Designing a minibinder for Rhynchospora glutathione S-transferase

Target sequence: MLQEAREAFKTLEQALGSKNFFGGDQIGYLDLAIGWYAFWIPIYEEIESVSIVDNKNAPLLKAWFAKILDVDMIKTSLPPRDKVYEFSKHLQAHWRNASPLK

Starting binder: SSLLEYLIEIFKYQHYYWYSVFEKAKDYFKNPEELKKAFKELYEIMKEEYKEAIREIPIPDKEEREKAIKMLENIENAPKDIVEELKKEIEKLQ

A model of the two together, with the target as the first chain:
């Protein structure tokens, strides 16, 4: 799962290349669609203490995370970071402590 | 069930995000019907991913898992006011 995610983001890194956005100089459909993960992946990485998108694997995509989160239509569509962090933290803790029924 | 509640809340935030960027992006795209179709397809993919996540949650009650999956299946068919309620809650927090 974690390795598969790293490979998927490496593929996105190659598709982005040296462009400012996946749409080129302006945001395109792909930027809108995956903009959620620019917000969420760093939260997941913080909670789990893992690295999925980093400067070794995907430096251009990492830079894109910062750029896309600063775009007004993206920024104003995102929920409060603190609320998503707390919900995600509870999910991860609950999952680790739960037992199978059988 | 608090695990299911947290997952549903994240799903609602993600759903609102795509609804919100779709509405705002209409001014940037020459063909808004293609954009709308693309977000509908993305929403179906997201819904299936959340249903799989619910199936993988190690909760004691299979009946509660099935109720949550049915709720996700119906949320796109829920009254339009669910989306508007989420929009108001997010605006209130900002």

All structures and binding changes described here are computed predictions, not experimental observations.

1. The first mutant changes the binder's Gln14 to Ala, Tyr17 to Gln and Glu56 to Arg. From the first helix, Gln14 meets the target's Trp36 and Tyr37, while Tyr17 lies against its Gly35, Trp36, Ile74, Ser77 and Leu78 and hydrogen-bonds to the Leu32 backbone. Glu56 grazes the target's Trp95. The mutant shows a large predicted loss in affinity relative to the starting design. No reliable pose emerges, perhaps because glutamine cannot replace a ring in that largely nonpolar site.

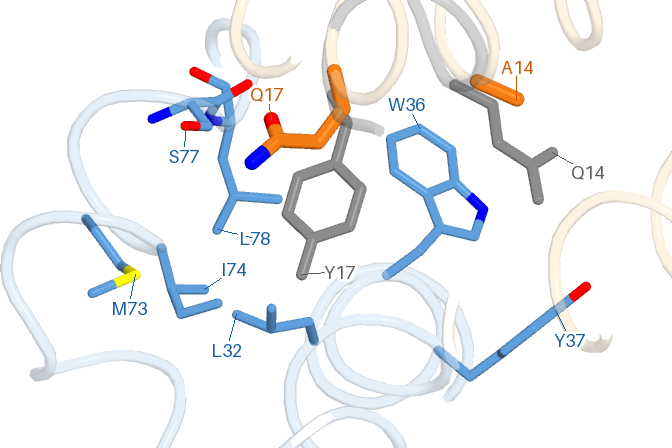
Tyr17 to Gln and Gln14 to Ala, laid onto the earlier pose near the target's Trp36, Tyr37 and Leu78, with old side chains gray, new ones orange and target residues blue. In every panel, a dashed line is a polar contact in that particular model; the text goes by what most predictions agree on, which may be fewer bonds.

2. Next come Ala25 to Lys, Phe29 to Met and Ile57 to Val. Ala25 brushes the target's Leu32 and Met73, the loop residue Phe29 covers its Gly28 and Leu32, and Ile57 touches its Trp95. Per the model, binding moves sharply downward. The placement becomes uncertain; adding a charge and removing a ring beside the same leucine may be responsible.

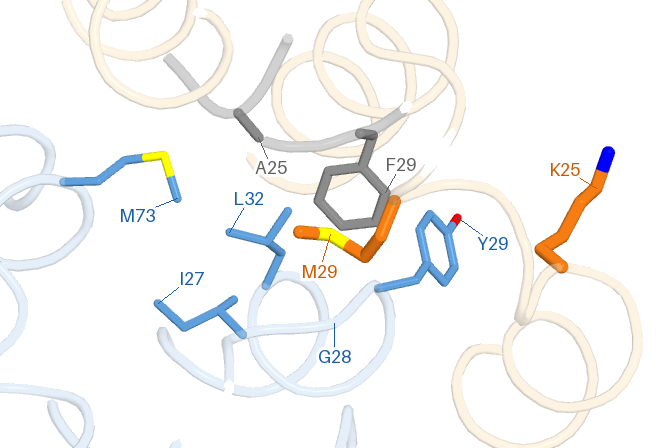
Phe29 to Met and Ala25 to Lys, with the target's Gly28, Leu32 and Met73.

3. The edits are Ser2 to Leu, Tyr28 to Phe, Ala38 to Met and Gln94 to Glu. Ser2 has no steady partner, Tyr28 meets the target's Met73, Ala38 its Tyr29, and Gln94 hydrogen-bonds to its Leu78 backbone. Predicted binding is reduced. Leu2 reaches the target's His94, and Phe28 and Met38 keep their partners, but Glu94 lets go, plausibly because a carboxylate cannot donate a hydrogen bond as an amide can.

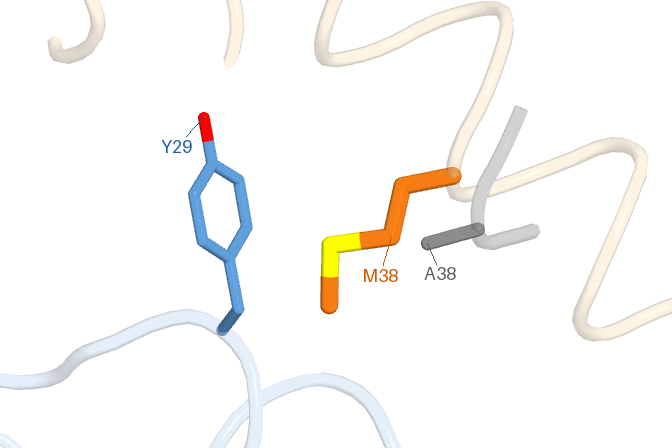
Ala38 to Met, with the target's Tyr29.

4. Here Leu3 goes to Pro and Ile10 to Tyr. Leu3 rests on the target's Leu91 and His94, and Ile10 on its Phe87 and Ser88. The binder shows a predicted gain in affinity, and both edits carry forward. Pro3 keeps only the histidine, while Tyr10 lies against the target's Trp36, Trp40 and Phe87 and hydrogen-bonds to Trp36. A ring with a polar tip seems well suited to this aromatic cluster, though the edits are not tested separately.

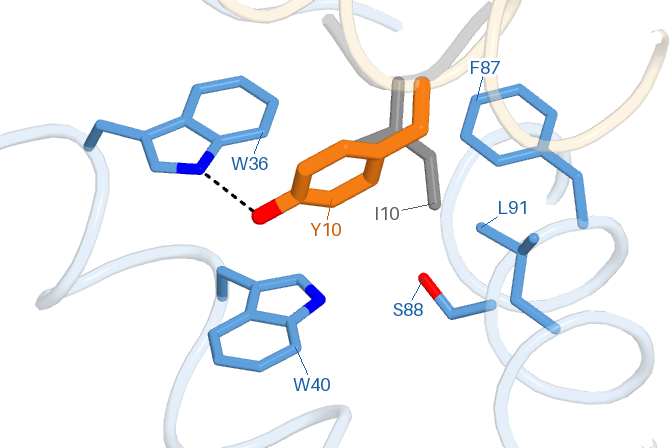
Ile10 to Tyr, with the target's Trp36, Trp40 and Phe87.

5. This mutant carries Val21 to Phe, Phe29 to Tyr and Pro58 to Tyr. Val21 sits against the target's Leu32, Met73 and Ile74, Phe29 against its Ile27, Gly28 and Leu32, and Pro58 against its Ala98. Modelled binding moves downward from the best design so far. Both new tyrosines find backbone hydrogen bonds, but the one at 29 gives up its packing, and the binder's Tyr17 loses the target's Leu32 and Gly35. The bulkier Phe21 may be nudging the helix.

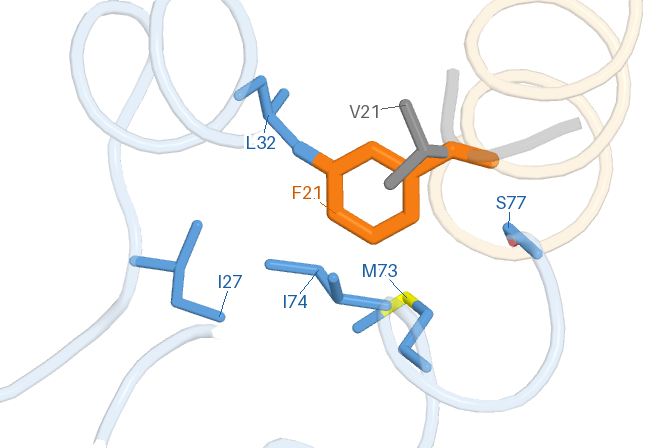
Val21 to Phe, with the target's Leu32, Met73 and Ile74.

6. Now Pro3 goes to Leu, Tyr13 to Glu, Tyr17 to Leu and Phe29 to Tyr. Pro3 touches the target's His94 and Tyr13 its Pro79 and Phe87; Tyr17 spans its Trp36 and Leu78, and Phe29 covers its Leu32. Computed binding is greatly reduced, with no dependable pose. Leucine may be too short to stand in for Tyr17, although the other edits obscure the cause.

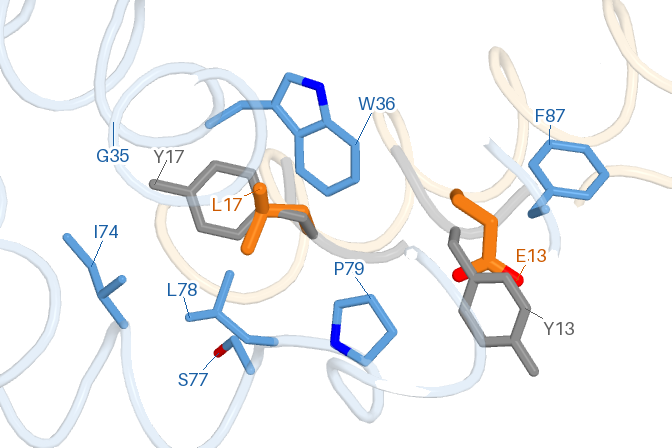
Tyr17 to Leu and Tyr13 to Glu, with the target's Trp36, Leu78, Pro79 and Phe87.

7. We turn to Tyr17 to Ile, Val21 to Ser, Leu42 to Trp and Ile57 to Asp. Tyr17 and Val21 share the target's Leu32 and Ile74, Leu42 in the second helix meets its Ala33, and Ile57 skims its Leu91 and Trp95. The predicted loss in affinity is large, and the model cannot settle on a complex. Shrinking both 17 and 21 probably strips the helix of important nonpolar surface.

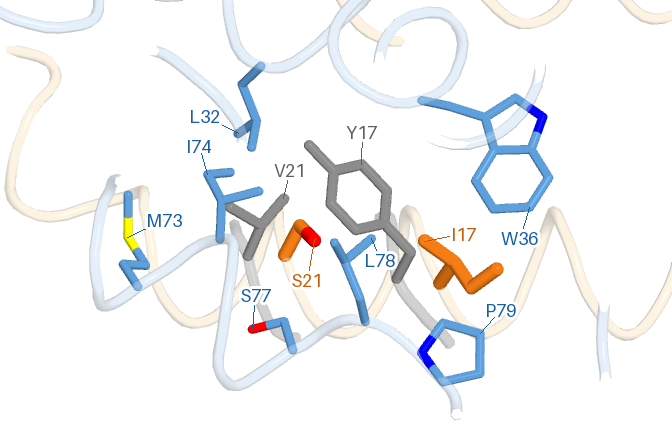
Tyr17 to Ile and Val21 to Ser, with the target's Leu32, Trp36 and Ile74.

8. The edits are Tyr6 to Asn and Tyr28 to Met. Tyr6 lies along the target's Phe87, His90 and Leu91, and Tyr28 against its Met73. Per the model, binding moves upward, making this the best design so far. Asn6 retains only the phenylalanine, and Met28 stays on the methionine. The contacts do not explain the gain.

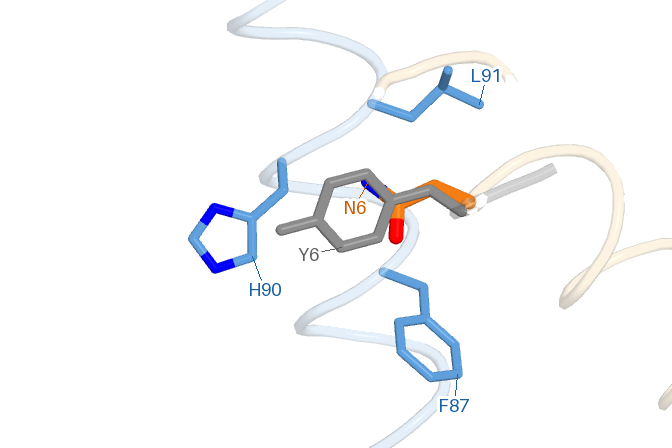
Tyr6 to Asn, with the target's Phe87, His90 and Leu91.

9. This mutant combines Tyr13 to Gln, Tyr17 to Arg and Glu56 to Trp. Tyr13 covers the target's Pro79 and Phe87, Tyr17 sits between its Trp36 and Leu78, and Glu56 is at the edge of its Trp95. Predicted binding is much reduced, and no convincing pose remains. Burying arginine's charge in Tyr17's site would likely be costly.

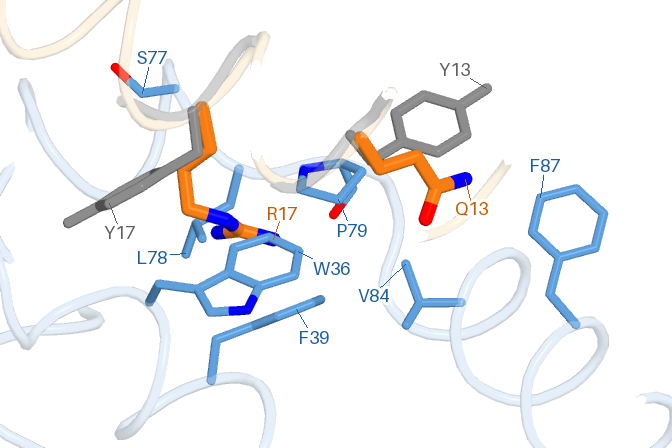
Tyr17 to Arg and Tyr13 to Gln, laid onto the earlier pose near the target's Trp36, Leu78 and Phe87.

10. Next are Glu9 to Arg, Phe29 to Gln, Glu34 to Gln and Leu42 to Val. Glu9 leans on the target's Phe87, Phe29 on its Gly28 and Leu32, and Leu42 on its Ala33, while Glu34 grazes its Tyr29. The binder shows a steep predicted loss in affinity. Arg9 and Val42 keep their partners and both glutamines meet the target's Tyr29, but the pose shifts, breaking hydrogen bonds to its Leu32 and Ala33 backbone. Phe29 may have been steadying this end of the binder.

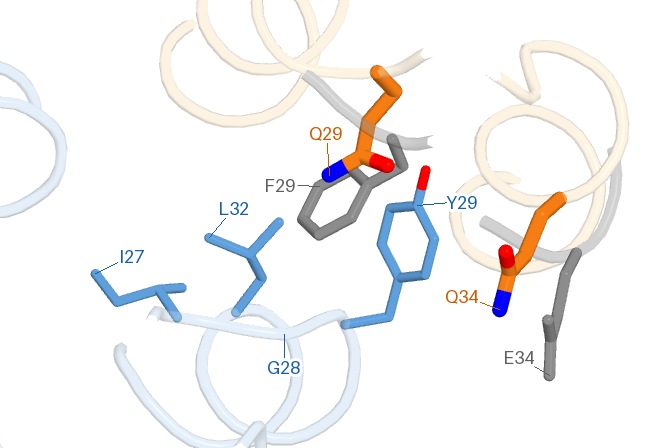
Phe29 to Gln and Glu34 to Gln, with the target's Gly28, Tyr29 and Leu32.

11. In the second helix, Glu34 goes to Pro and Glu49 to Ile. These glutamates lightly touch the target's Tyr29 and Tyr37, respectively. Modelled binding moves downward. Pro34 settles against that Tyr29, while Ile49 finds no lasting partner. The contacts offer no clear reason for the loss.

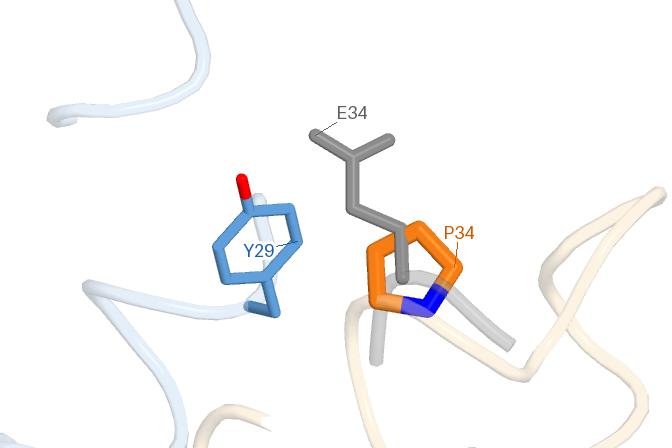
Glu34 to Pro, with the target's Tyr29.

12. Here the edits are Val21 to Asp and Leu42 to Asn. Val21 rests on the target's Leu32 and Leu42 on its Ala33. Computed binding is severely reduced, leaving no trustworthy pose. Both edits press polar groups against nonpolar side chains, where they would probably shed water without compensation.

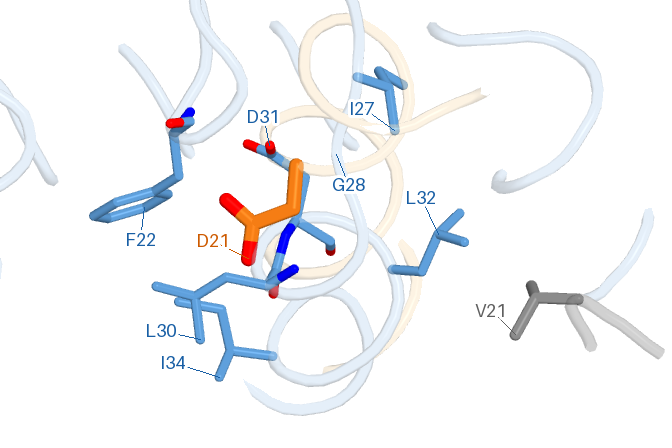
Val21 to Asp, laid onto the earlier pose near the target's Ile27, Asp31 and Leu32.

13. This mutant takes Asn6 to Tyr, Trp18 to Gln, Met28 to Tyr and Pro58 to Ala. Asn6 touches the target's Phe87, Trp18 hydrogen-bonds to its Ala33 backbone, Met28 meets its Met73, and Pro58 hovers near its His94. The binder shows a predicted gain in affinity over the best design so far, and all these edits stay. Tyr6 recovers the target's His90 and Leu91, Tyr28 adds its Ile27, and Gln18 makes only slight contact. The Ala58 backbone hydrogen-bonds to the target's His94, and Glu49 to its Tyr37. Since this undoes mutant 8, the tyrosines' value may depend on the accompanying edits.

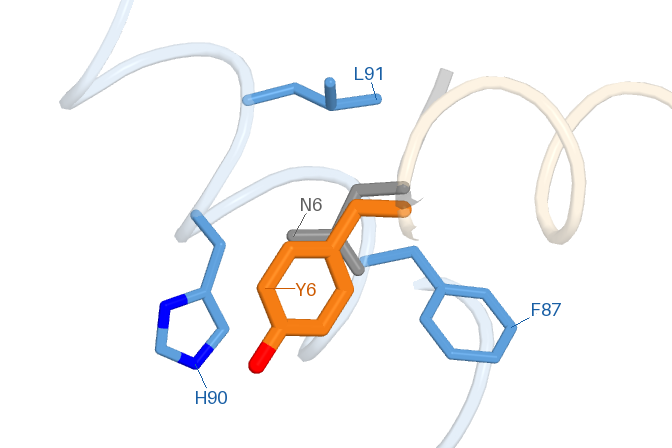
Asn6 to Tyr, with the target's Phe87, His90 and Leu91.

14. Now Tyr17 goes to Val and Phe29 to Tyr. Tyr17 contacts the target's Trp36, Ile74, Ser77 and Leu78, and Phe29 its Ile27, Gly28, Tyr29 and Leu32. Per the model, binding moves far downward. Val17 picks up the target's Pro79 but misses Ile74, and the new tyrosine trades some packing for a hydrogen bond to the Ile27 backbone. Mutant 5 carries the same edit at 29 with a smaller loss, which points tentatively to position 17.

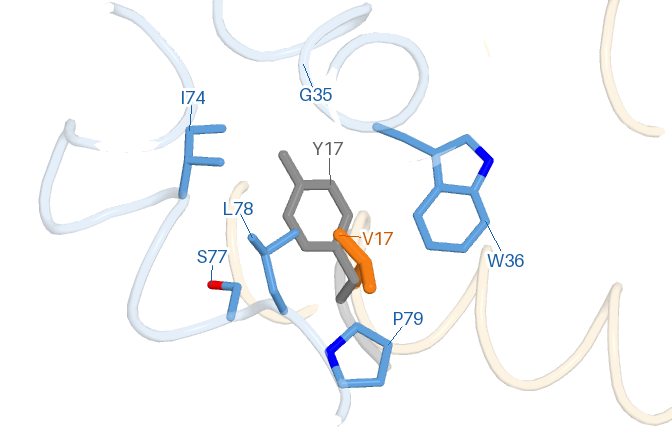
Tyr17 to Val, with the target's Trp36, Ile74, Leu78 and Pro79.

15. The edits are Gln18 to Arg, Phe39 to His and Glu56 to Gln. Gln18 skims the target's Leu32, Ala33 and Trp36, Phe39 rests on its Leu32, and Glu56 brushes its His94 and Trp95. Predicted binding is essentially unaltered, and the edits are not kept. Arg18 and Gln56 remain marginal, His39 loses contact, and Glu49's hydrogen bond disappears, suggesting that these interactions contribute little here.

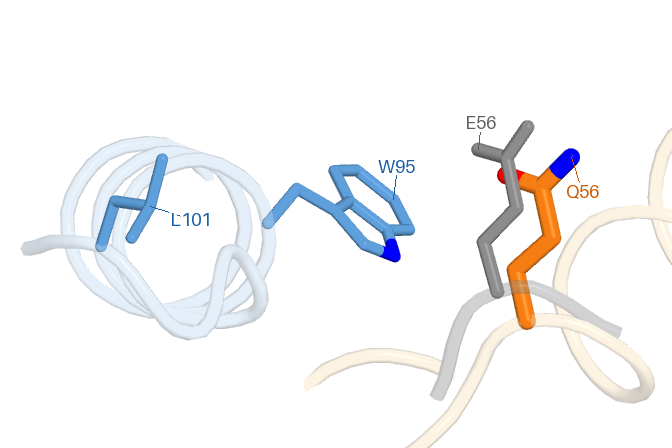
Glu56 to Gln, with the target's Trp95 and Leu101.

16. Next come Glu9 to Ile and Tyr10 to Phe. Both old residues touch the target's Phe87, and Tyr10 also lies against its Val84 and hydrogen-bonds to its Trp36 and Trp40. The mutant shows a large predicted loss in affinity. Ile9 keeps its partner, and Phe10 stays among the tryptophans but cannot make those hydrogen bonds. The missing hydroxyl is the likeliest cause, though Ile9 may contribute.

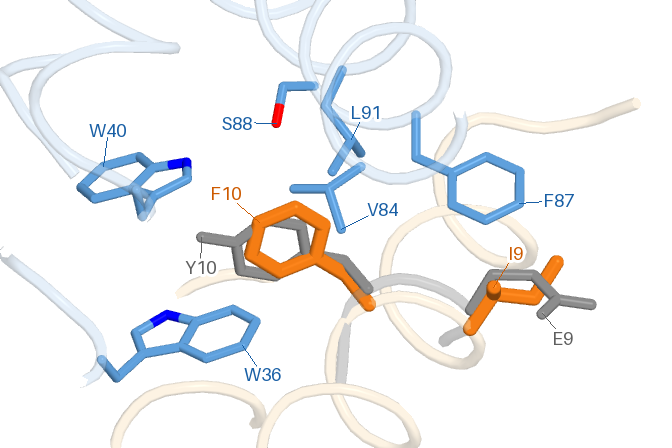
Tyr10 to Phe and Glu9 to Ile, with the target's Trp36, Trp40 and Phe87.

17. This mutant has Tyr13 to Glu, Gln14 to Arg and Leu42 to Val. Tyr13 touches the target's Pro79, Lys83 and Phe87, Gln14 its Trp36, and Leu42 its Ala33. Modelled binding moves upward, giving a new best design so far. Each replacement keeps those partners, and Glu13 adds a salt bridge to the lysine, a plausible source of the gain. Glu13 and Val42 also appear in mutants 6 and 10, respectively, so those losses probably arise from other edits.

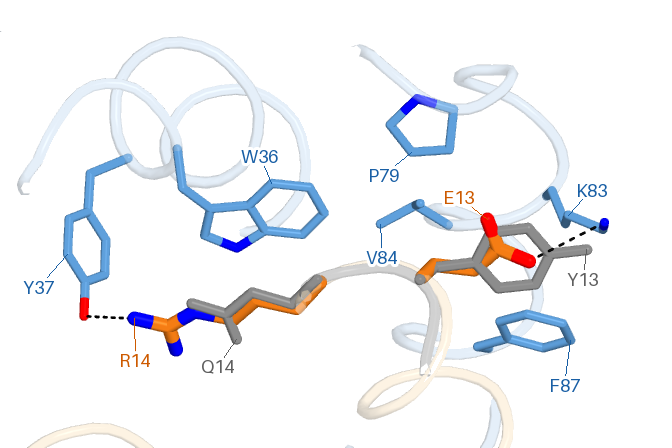
Tyr13 to Glu and Gln14 to Arg, with the target's Trp36, Lys83 and Phe87.

18. Here Tyr17 goes to Phe, Gln18 to Lys and Phe22 to Trp. Tyr17 occupies its usual site, hydrogen-bonding to the target's Trp36 backbone; Gln18 bonds to the target's Leu32 backbone, and Phe22 rests on that leucine. Computed binding is greatly reduced from the best design so far. The binder shifts, carrying Phe17 to the target's Ile34 and Tyr37, while Lys18 and Trp22 make no stable contact. A ring alone may not suffice at 17, but the effects cannot be separated.

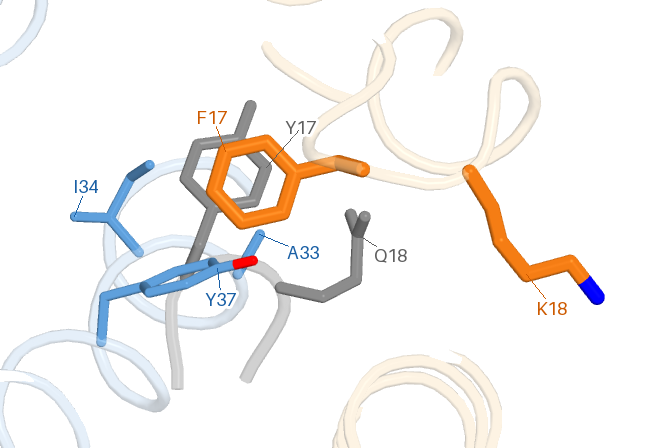
Tyr17 to Phe and Gln18 to Lys, with the old binder laid onto the new pose near the target's Ala33, Ile34 and Tyr37.

The overall best is mutant 17, predicted to bind far better than the start, with a confidently modelled interface. Its net edits are Leu3 to Pro, Ile10 to Tyr, Tyr13 to Glu, Gln14 to Arg, Trp18 to Gln, Leu42 to Val and Pro58 to Ala.

Final binder: SSPLEYLIEYFKERHYYQYSVFEKAKDYFKNPEELKKAFKEVYEIMKEEYKEAIREIAIPDKEEREKAIKMLENIENAPKDIVEELKKEIEKLQ

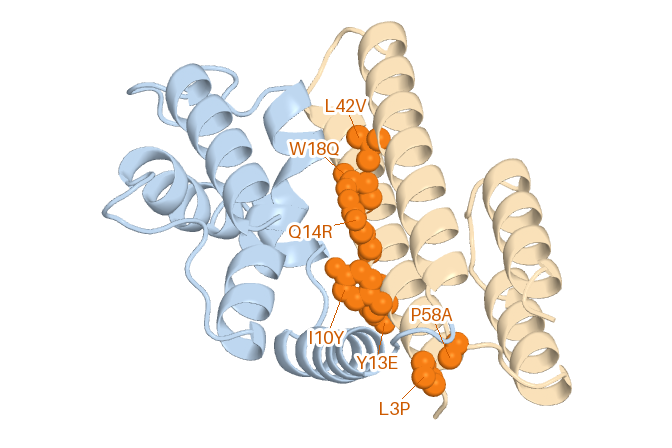
The final complex, with the target pale blue, the binder pale orange and side chains that differ from the start as orange spheres.

The predictions favor an interface carried by the binder's first helix, with tyrosines at 10 and 17. Tyr10 offers a ring and a hydroxyl to the target's Trp36 and Trp40, while Tyr17 fits among its Trp36, Ile74, Ser77 and Leu78. Around the target's Leu32 and Ala33, they favor nonpolar binder residues: a compact valine at 21, phenylalanine at 29, and valine or leucine at 42. Glutamate at 13 suits the target's Lys83, while positions 6, 18 and 28 appear more forgiving.

The predictions argue against replacing Tyr17 or Phe29, removing Tyr10's hydroxyl, or making position 21 polar or bulky. Because every mutant combines edits, each of these preferences remains an inference.